The binder covers a largely aromatic, hydrophobic patch on the β-strands of a GLPGLI family protein from Flavobacterium, together with an adjoining acidic loop. It is a nanobody (VHH) of 125 residues. All structures and binding outcomes described here come from computation, not from measurement.

Target sequence: MINKSVLLFLFLSLTTFSQNNFDFVKINYKSFLLDEREEYGCFLYEETTLVTSNLKSFYYEKARDTIIQTMSMGEMDNTSATYNFTYFKDFEKKQVYLNRDYGLKKIIIDSTNNIKWEITKNRKKVMGYSCQEAKGVFRGRNYKAYFLKDIPISNGPFKFDGLPGIILKVQSDDGSVNIEAYEIEYNKDVKFNFSNPFEGKDTATWYEFKEFYKRRLEKVKNYNPEDGMSFSIPIGYIEKFVDE

Starting nanobody: QVQLVESGGGSVQAGGSLRLSCAASGNVSKLLLMGWFRQGPGKEREGVASIVKEIDYTYYTDSVKGRFTISQDNAKNTIYLQMNSLKPEDTAMYFCAGATVPRGLFLPADFFDYWGRGTQVTVSS

In silico complex, binder last:
Amino acid sequence: MINKSVLLFLFLSLTTFSQNNFDFVKINYKSFLLDEREEYGCFLYEETTLVTSNLKSFYYEKARDTIIQTMSMGEMDNTSATYNFTYFKDFEKKQVYLNRDYGLKKIIIDSTNNIKWEITKNRKKVMGYSCQEAKGVFRGRNYKAYFLKDIPISNGPFKFDGLPGIILKVQSDDGSVNIEAYEIEYNKDVKFNFSNPFEGKDTATWYEFKEFYKRRLEKVKNYNPEDGMSFSIPIGYIEKFVDE
Amino acid sequence: QVQLVESGGGSVQAGGSLRLSCAASGNVSKLLLMGWFRQGPGKEREGVASIVKEIDYTYYTDSVKGRFTISQDNAKNTIYLQMNSLKPEDTAMYFCAGATVPRGLFLPADFFDYWGRGTQVTVSS
Repeated sequence: MINKSVLLFLFLSLTTFSQNNFDFVKINYKSFLLDEREEYGCFLYEETTLVTSNLKSFYYEKARDTIIQTMSMGEMDNTSATYNFTYFKDFEKKQVYLNRDYGLKKIIIDSTNNIKWEITKNRKKVMGYSCQEAKGVFRGRNYKAYFLKDIPISNGPFKFDGLPGIILKVQSDDGSVNIEAYEIEYNKDVKFNFSNPFEGKDTATWYEFKEFYKRRLEKVKNYNPEDGMSFSIPIGYIEKFVDE
Repeated sequence: QVQLVESGGGSVQAGGSLRLSCAASGNVSKLLLMGWFRQGPGKEREGVASIVKEIDYTYYTDSVKGRFTISQDNAKNTIYLQMNSLKPEDTAMYFCAGATVPRGLFLPADFFDYWGRGTQVTVSS
């Protein structure tokens, strides 16, 4: 039987142990992405990593973790990281840089804090942490995000950010996007190089990318020279690039 | 290695119900997708239903929608196929299948790495 004094002390100890004293965090996510637009539907599983401070972050495929760790120790230049996978956020500039260009052959620049969230009273456990729910709309989908105030970094996987805590789970209402954290690493007094790996590269704005994608999509839809076979172009499994 | 063992097959009259089970053992944490396939006499194997285990997402072939339900019990590493309103054309050997590849389609057999030996379902008129 735990008396009230012991319970209060235990509660305060857990609160102070909430890991508020860190320089950056590294979070591994599992992503299940679905697309039912094609015959038989499509299934994609990815594991990804977020390395984030309050000011800057990388988000990348976990298989490329060795390259990012080498860059964080200052042992490898940024060129190697740019060709393999990375989303880079600079919250001071309010920019997201990404090297997945869908054929544009430029680094695409998008915006951080691009989602208007409604924080609800609902809570959900993720990795045993009690997370707060928020609802938002982002580029063609309605989302629920679950964030942990105990890690007060306004960031999350992919382009999801702007909540008063780290986002540990994102789920689209249509079931197509499912991202959930399964591992968190707290880092203090550890050097990490948050330099922009895309510095000096050819860039395009998000608007320029969308215009490029629309033109390419129109050309593919109209091209049918021999047997009615359609070309397909890569799609964004998470965000939709065109309306409708 | 993953091993899949089906059970629950048998004979039933048209309109009846059966529930198939598939127990997975071995390196089961690597299974991303599980499903049910069937093969009638002289026919090619066809996908019936599949489930994305982590998120409990289900996908069905058109001919069984509304009649069949795939489900799972994570504690037992088992998936089920509840088959209701059975028709003679549902008569087939039913196979459990599993996939560890990170990309695929829900029903084509090519995307499944592991297979059970099958269980016979016979639906009489």

Numbering is sequential along each chain, with no antibody scheme applied. At the start, the binder's CDR3 runs along target residues Y40 to Y45, pairing with them through backbone hydrogen bonds. CDR1 and CDR2 rest on target F32, L34, F43 and Y45, and CDR2 also reaches loop residues E36 and Y40. All substitutions are in the binder. Each mutant is made from, and compared with, the best design so far, called the parent.

## Mutant 1

V52Y+Y59G+L107I is computed to be strongly unfavorable, and no reliable binding pose emerges. In the parent, V52 sits against target F32 and F43, while Y59 and L107 both touch target Y40. Tyrosine may crowd the first site and glycine removes a ring from the second, but the effects cannot be separated.

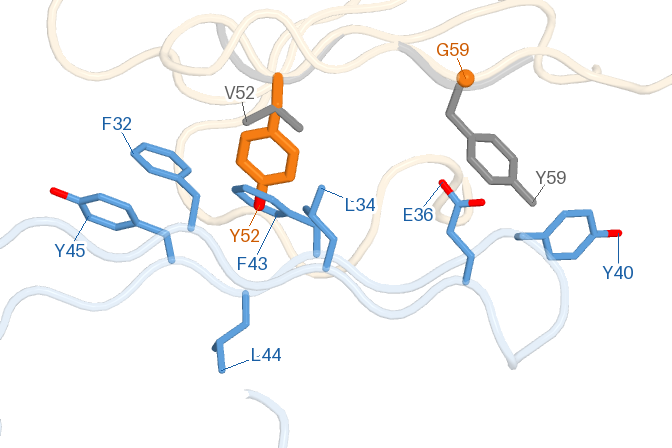
V52Y and Y59G overlaid on the parent's pose near target F32, Y40 and F43, with old side chains in gray, new ones in orange and target residues in blue. These views use one predicted model apiece and draw its polar contacts as dashes; the text follows the consensus of the predictions, so the two can differ.

## Mutant 2

P102G+G104V+D113N is predicted to be very harmful, leaving the binder's placement uncertain. Parent residues P102 and G104 pair with the backbone of target Y45 and F43, respectively, whereas D113 has no stable contact. Losing a rigid proline while adding a β-branched valine may disturb this pairing.

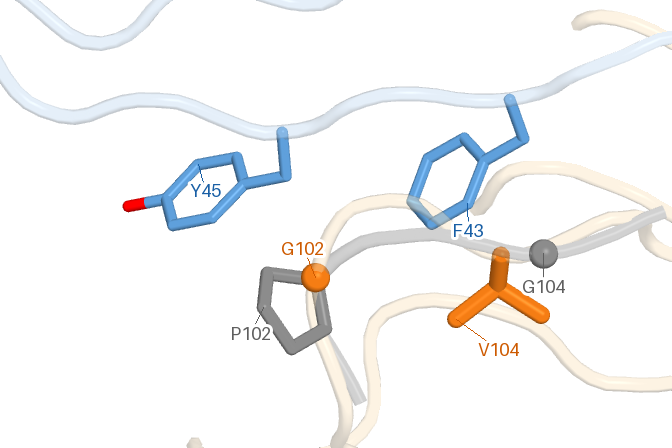
P102G and G104V overlaid on the parent's pose beside target F43 and Y45.

## Mutant 3

For P102G+G104I+P108L, the computed effect is severely unfavorable, again without a dependable pose. The same backbone-pairing positions change, along with the proline that lies on target Y40. Isoleucine is β-branched like valine and could pose a similar problem, although neither is tested alone.

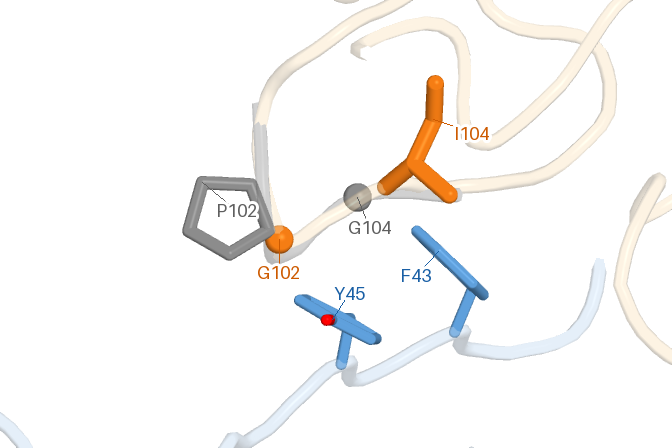
G104I and P102G overlaid on the parent's pose beside target F43 and Y45.

## Mutant 4

P102D+F106L is predicted to be helpful and becomes the parent. D102 keeps both the backbone bond and the packing that proline had with target Y45. L106 stays on target G41 and F43, gives up contact with C42, and adds a backbone bond to G41 alongside the one to Y40. Binder Y59 also gains a hydrogen bond to the G41 backbone. The smaller leucine may let the chains pair more closely, though the credit is shared with D102.

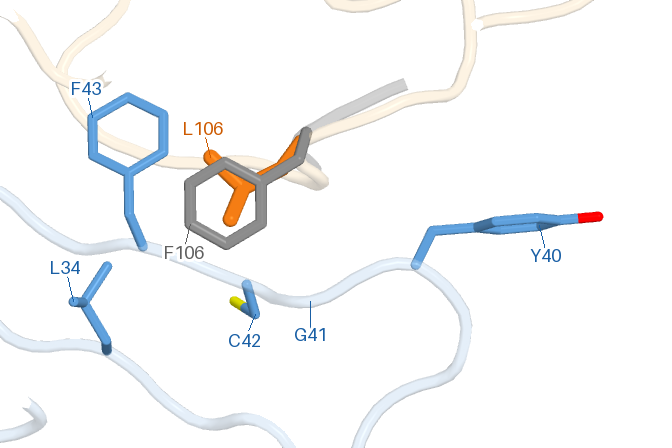
F106L among target L34, Y40, G41, C42 and F43.

## Mutant 5

Y57R is computed to be unfavorable. Tyrosine lies on target L34 and hydrogen-bonds to E36. Arginine retains the L34 contact, forms a salt bridge with E36 and reaches the backbone of target G175. However, binder Y59 loses its hold on target G41, and L106 loses its backbone bond to Y40. These losses appear to outweigh the new charge pair.

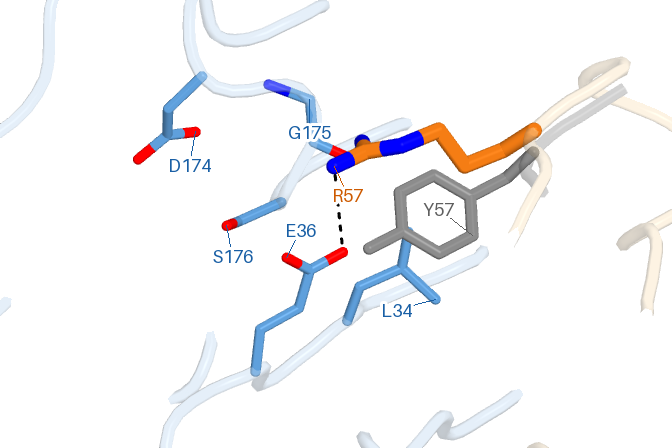
Y57R near target L34, E36 and G175.

## Mutant 6

A large harmful effect is predicted for D102G+G104M+P108L, which yields no trustworthy pose. The substitutions fall where the parent pairs with target Y45 and F43 and rests on Y40. Without a settled structure, the contacts cannot show which change is responsible.

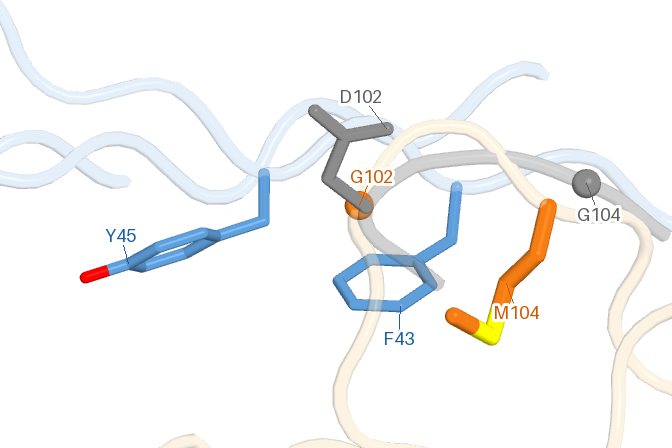
D102G and G104M beside target F43 and Y45.

## Mutant 7

D102G+G104M is also computed to be highly unfavorable, with the pose unresolved. P108 is retained here, so the two changes opposite target Y45 and F43 suffice to upset this parent. Methionine may lack room in these surroundings, or the loop may shift when both residues change.

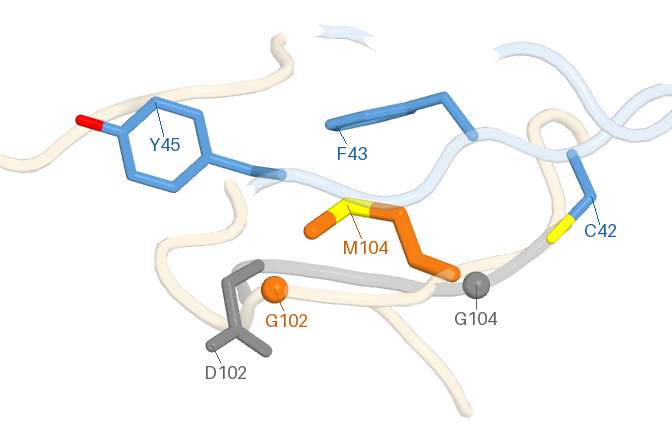
D102G and G104M near target C42, F43 and Y45.

## Mutant 8

L105K+P108L+F111G is computed to be favorable, and all three substitutions carry forward. L105 touches only target C42, whereas K105 also lies along Y40 and hydrogen-bonds to the E39 backbone. Lysine plausibly suits this spot by offering a long nonpolar stem and a positive tip near an acidic loop. L108 takes over proline's contact with Y40, and position 111 has no lasting target contact in either form. Binder L107 gains a backbone bond to Y40, and L106 reaches target L34. No one substitution can be credited.

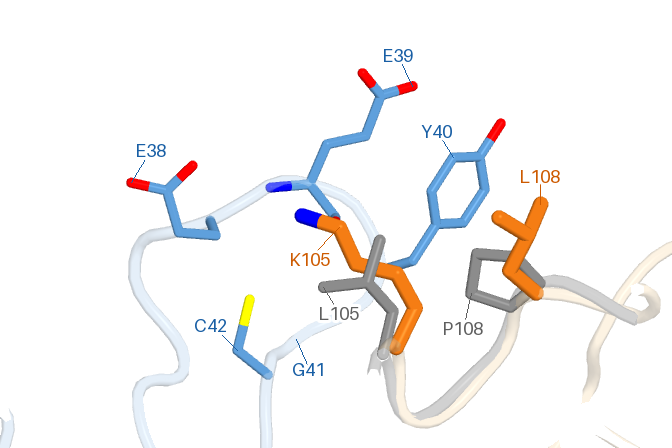
L105K and P108L near target E39, Y40 and C42, with the old binder overlaid on the new pose.

## Mutant 9

D102P+K105I+L106F is predicted to be harmful. P102 keeps the backbone bond to target Y45 but lacks the Y45 packing and the salt bridge to target R64 that aspartate has in this parent. I105 still touches Y40 but loses E39 and C42. F106 loses target L34 and the backbone bond to Y40, and binder Y59 comes away from G41. That last change mirrors mutant 4, suggesting that leucine at 106 fits this site better than phenylalanine.

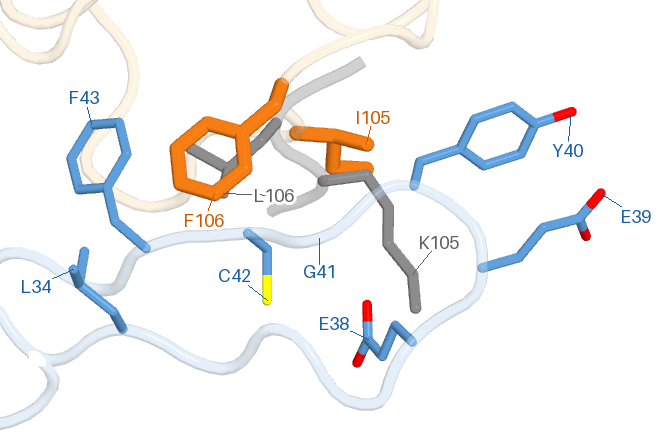
L106F and K105I near target L34, E39, Y40, G41 and C42.

## Mutant 10

On its own, Y59H is predicted to be helpful, giving a new parent. Tyrosine contacts target E36, Y40 and G41 and bonds to the G41 backbone. Histidine stays against E36 and G41 but hydrogen-bonds instead to E36 and the E39 backbone. Binder framework residues T61 and D62 now bond to E39, and Y57 touches target G175, while K105 loses its E39 bond. The compact polar ring probably lets the acidic loop settle closer to the nanobody.

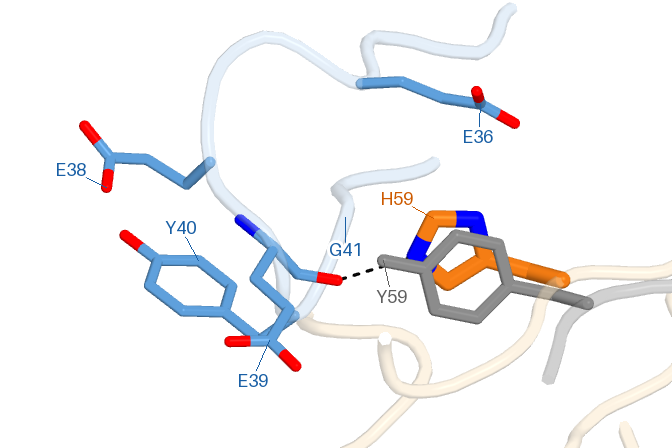
Y59H beside target E36, E39, Y40 and G41.

## Mutant 11

D102G is predicted to be harmless but brings no clear gain, so the parent keeps aspartate. Glycine preserves the backbone bond to target Y45 and loses the packing against it. The main chain therefore seems to do most of the work at this position.

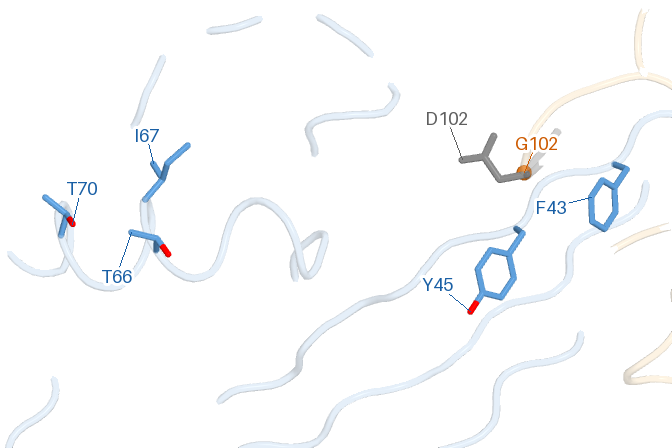
D102G near target F43 and Y45.

## Mutant 12

The pair Y57M+K105I is computed to be strongly unfavorable. M57 remains on target L34 but loses G175 and cannot replace tyrosine's hydrogen bond to E36. I105 keeps target Y40 and loses C42. Both changes remove polar groups near the acidic loop, a possible cause of the decline, but their shares are unknown.

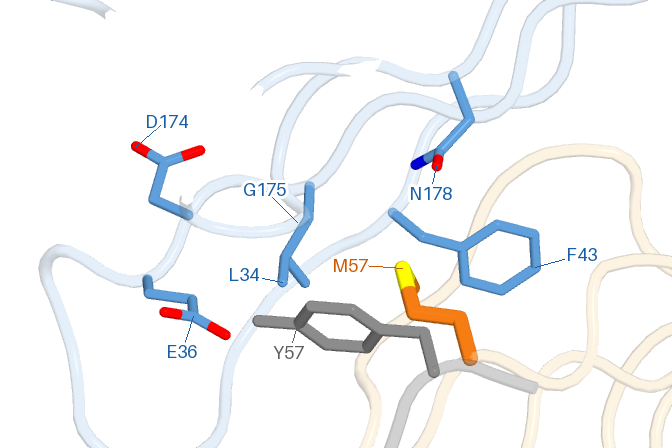
Y57M near target L34, E36 and G175.

## Mutant 13

E54W+H59S+K105Y is predicted to be very harmful, and the binder shifts on the target. W54 spreads over a wider area, including target F32 and Y45, but forfeits glutamate's salt bridge with target K30. S59 holds none of histidine's contacts, and binder D62 leaves target E39. Y105 adds target E38 to its contacts with Y40 and C42. The extra aromatic packing apparently does not compensate for the lost polar interactions.

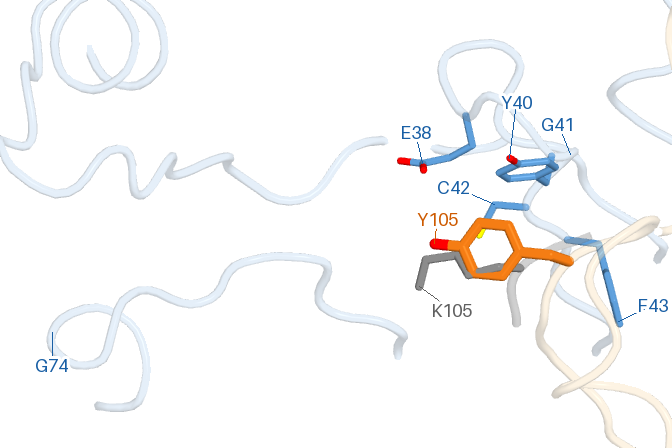
K105Y near target E38, Y40 and C42.

## Mutant 14

D102I alone is computed to be severely unfavorable, with no credible pose remaining. Proline, aspartate and glycine have each supported the backbone bond to target Y45, so the loss of charge is an unlikely explanation. More probably, a bulky β-branched side chain fits poorly at this point in the loop.

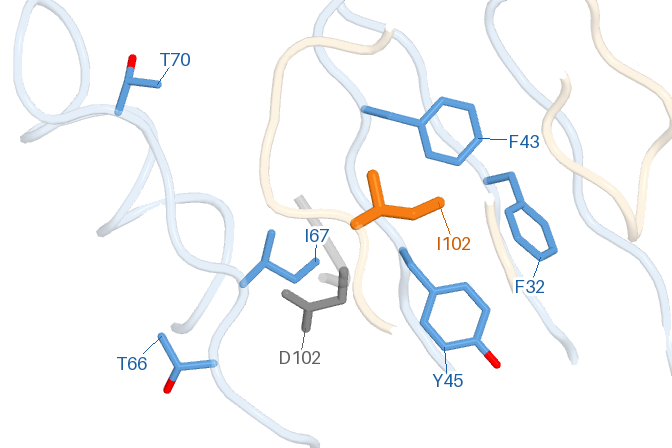
D102I near target F32, F43 and Y45.

## Mutant 15

For E54A+H59I+D102R, the prediction is markedly harmful, and the pose moves. A54 loses target K30 and F32. I59 only grazes target Y40 and G41, and the hydrogen bonds from binder Y57, T61 and D62 to target E36 and E39 disappear. R102 keeps its backbone bond to Y45 but brings a positive charge close to target R64. Any of these changes could contribute.

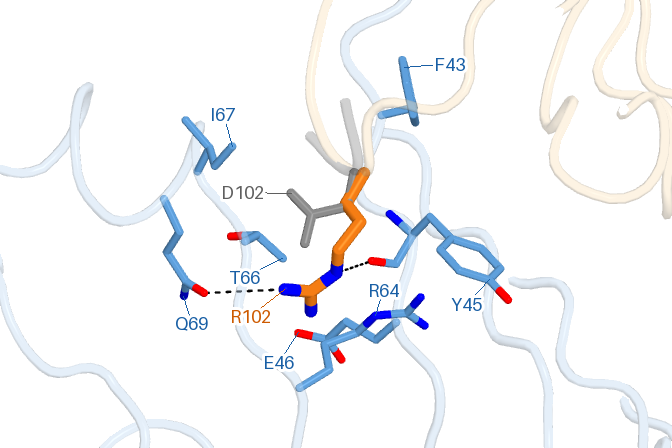
D102R near target Y45 and R64.

## Mutant 16

L32W in CDR1 is computed to be unfavorable. Leucine touches target Y45 in this parent, while tryptophan reaches F32 and F43 as well. The contacts do not explain the decline, although the large ring may sit awkwardly among the target's aromatics.

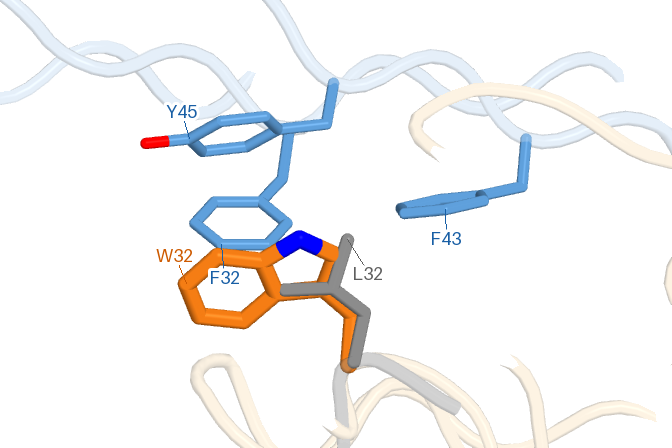
L32W against target F32, F43 and Y45.

## Mutant 17

L33V+D102G+G104M is predicted to be helpful and replaces the parent. V33 touches target F43, as leucine does. G102 and M104 maintain the backbone bonds to Y45 and F43, and methionine adds packing on F43. Binder H59 gains a bond to the target G41 backbone, while K105 and L106 lose contact with C42.

The same changes at 102 and 104 are computed to be highly unfavorable in mutant 7. Since residues 33 and 104 both meet F43, the shorter valine may make room for methionine. The parent also differs at 59, 105, 108 and 111, however, so L33V is not isolated as the cause.

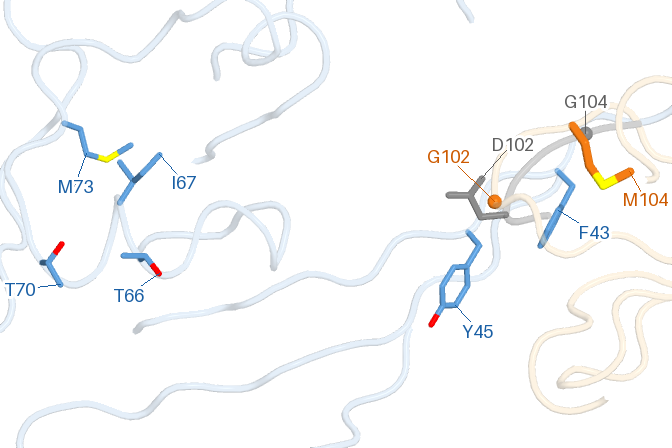
D102G and G104M next to target F43 and Y45.

## The resulting design

Mutant 17 is the best design overall, with predicted binding far better than the start and a confidently modelled interface. Relative to the starting nanobody, it carries L33V+Y59H+P102G+G104M+L105K+F106L+P108L+F111G.

Final nanobody: QVQLVESGGGSVQAGGSLRLSCAASGNVSKLLVMGWFRQGPGKEREGVASIVKEIDYTHYTDSVKGRFTISQDNAKNTIYLQMNSLKPEDTAMYFCAGATVGRMKLLLADGFDYWGRGTQVTVSS

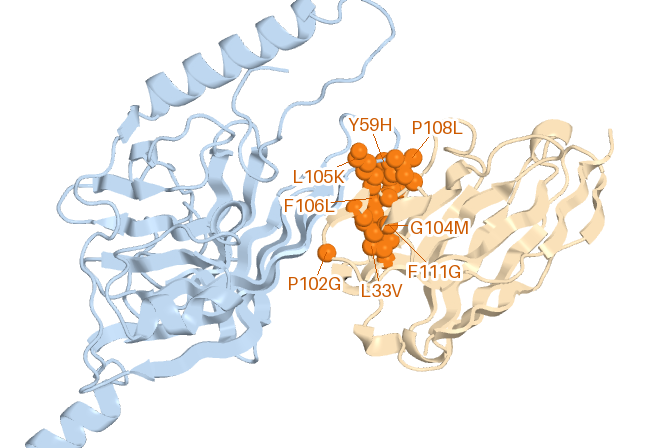
The whole final complex, with the target in pale blue, the binder in pale orange and side chains that differ from the start as orange spheres.

## What the target asks of a binder

The predictions favor a CDR3 that pairs its backbone with the target, joining binder positions 102, 104, 106 and 107 to target Y45, F43, G41 and Y40. Position 102 accepts glycine or aspartate, but not isoleucine. Position 104 takes glycine, or methionine in the final context, which includes V33. Valine and isoleucine there appear only in strongly unfavorable combinations. The better designs have leucine at 106 and cover target Y40 with K105, L107 and L108.

Over target F32, F43 and Y45, the predictions favor moderate aliphatic side chains, supplied by binder L32, V33, V52 and I55. Enlarging 32 to tryptophan is predicted to be harmful, as are the combinations that put large aromatics at 52 or 54.

Around this patch, the favored groups are polar. Binder E54 pairs with target K30, Y57 lies on L34 and bonds to E36, and H59 engages E36, E39 and G41, supported by T61 and D62 at E39. The predictions argue against trading these hydrogen bonds and charge pairs for hydrophobic bulk, and against adding a salt bridge at the cost of backbone pairing.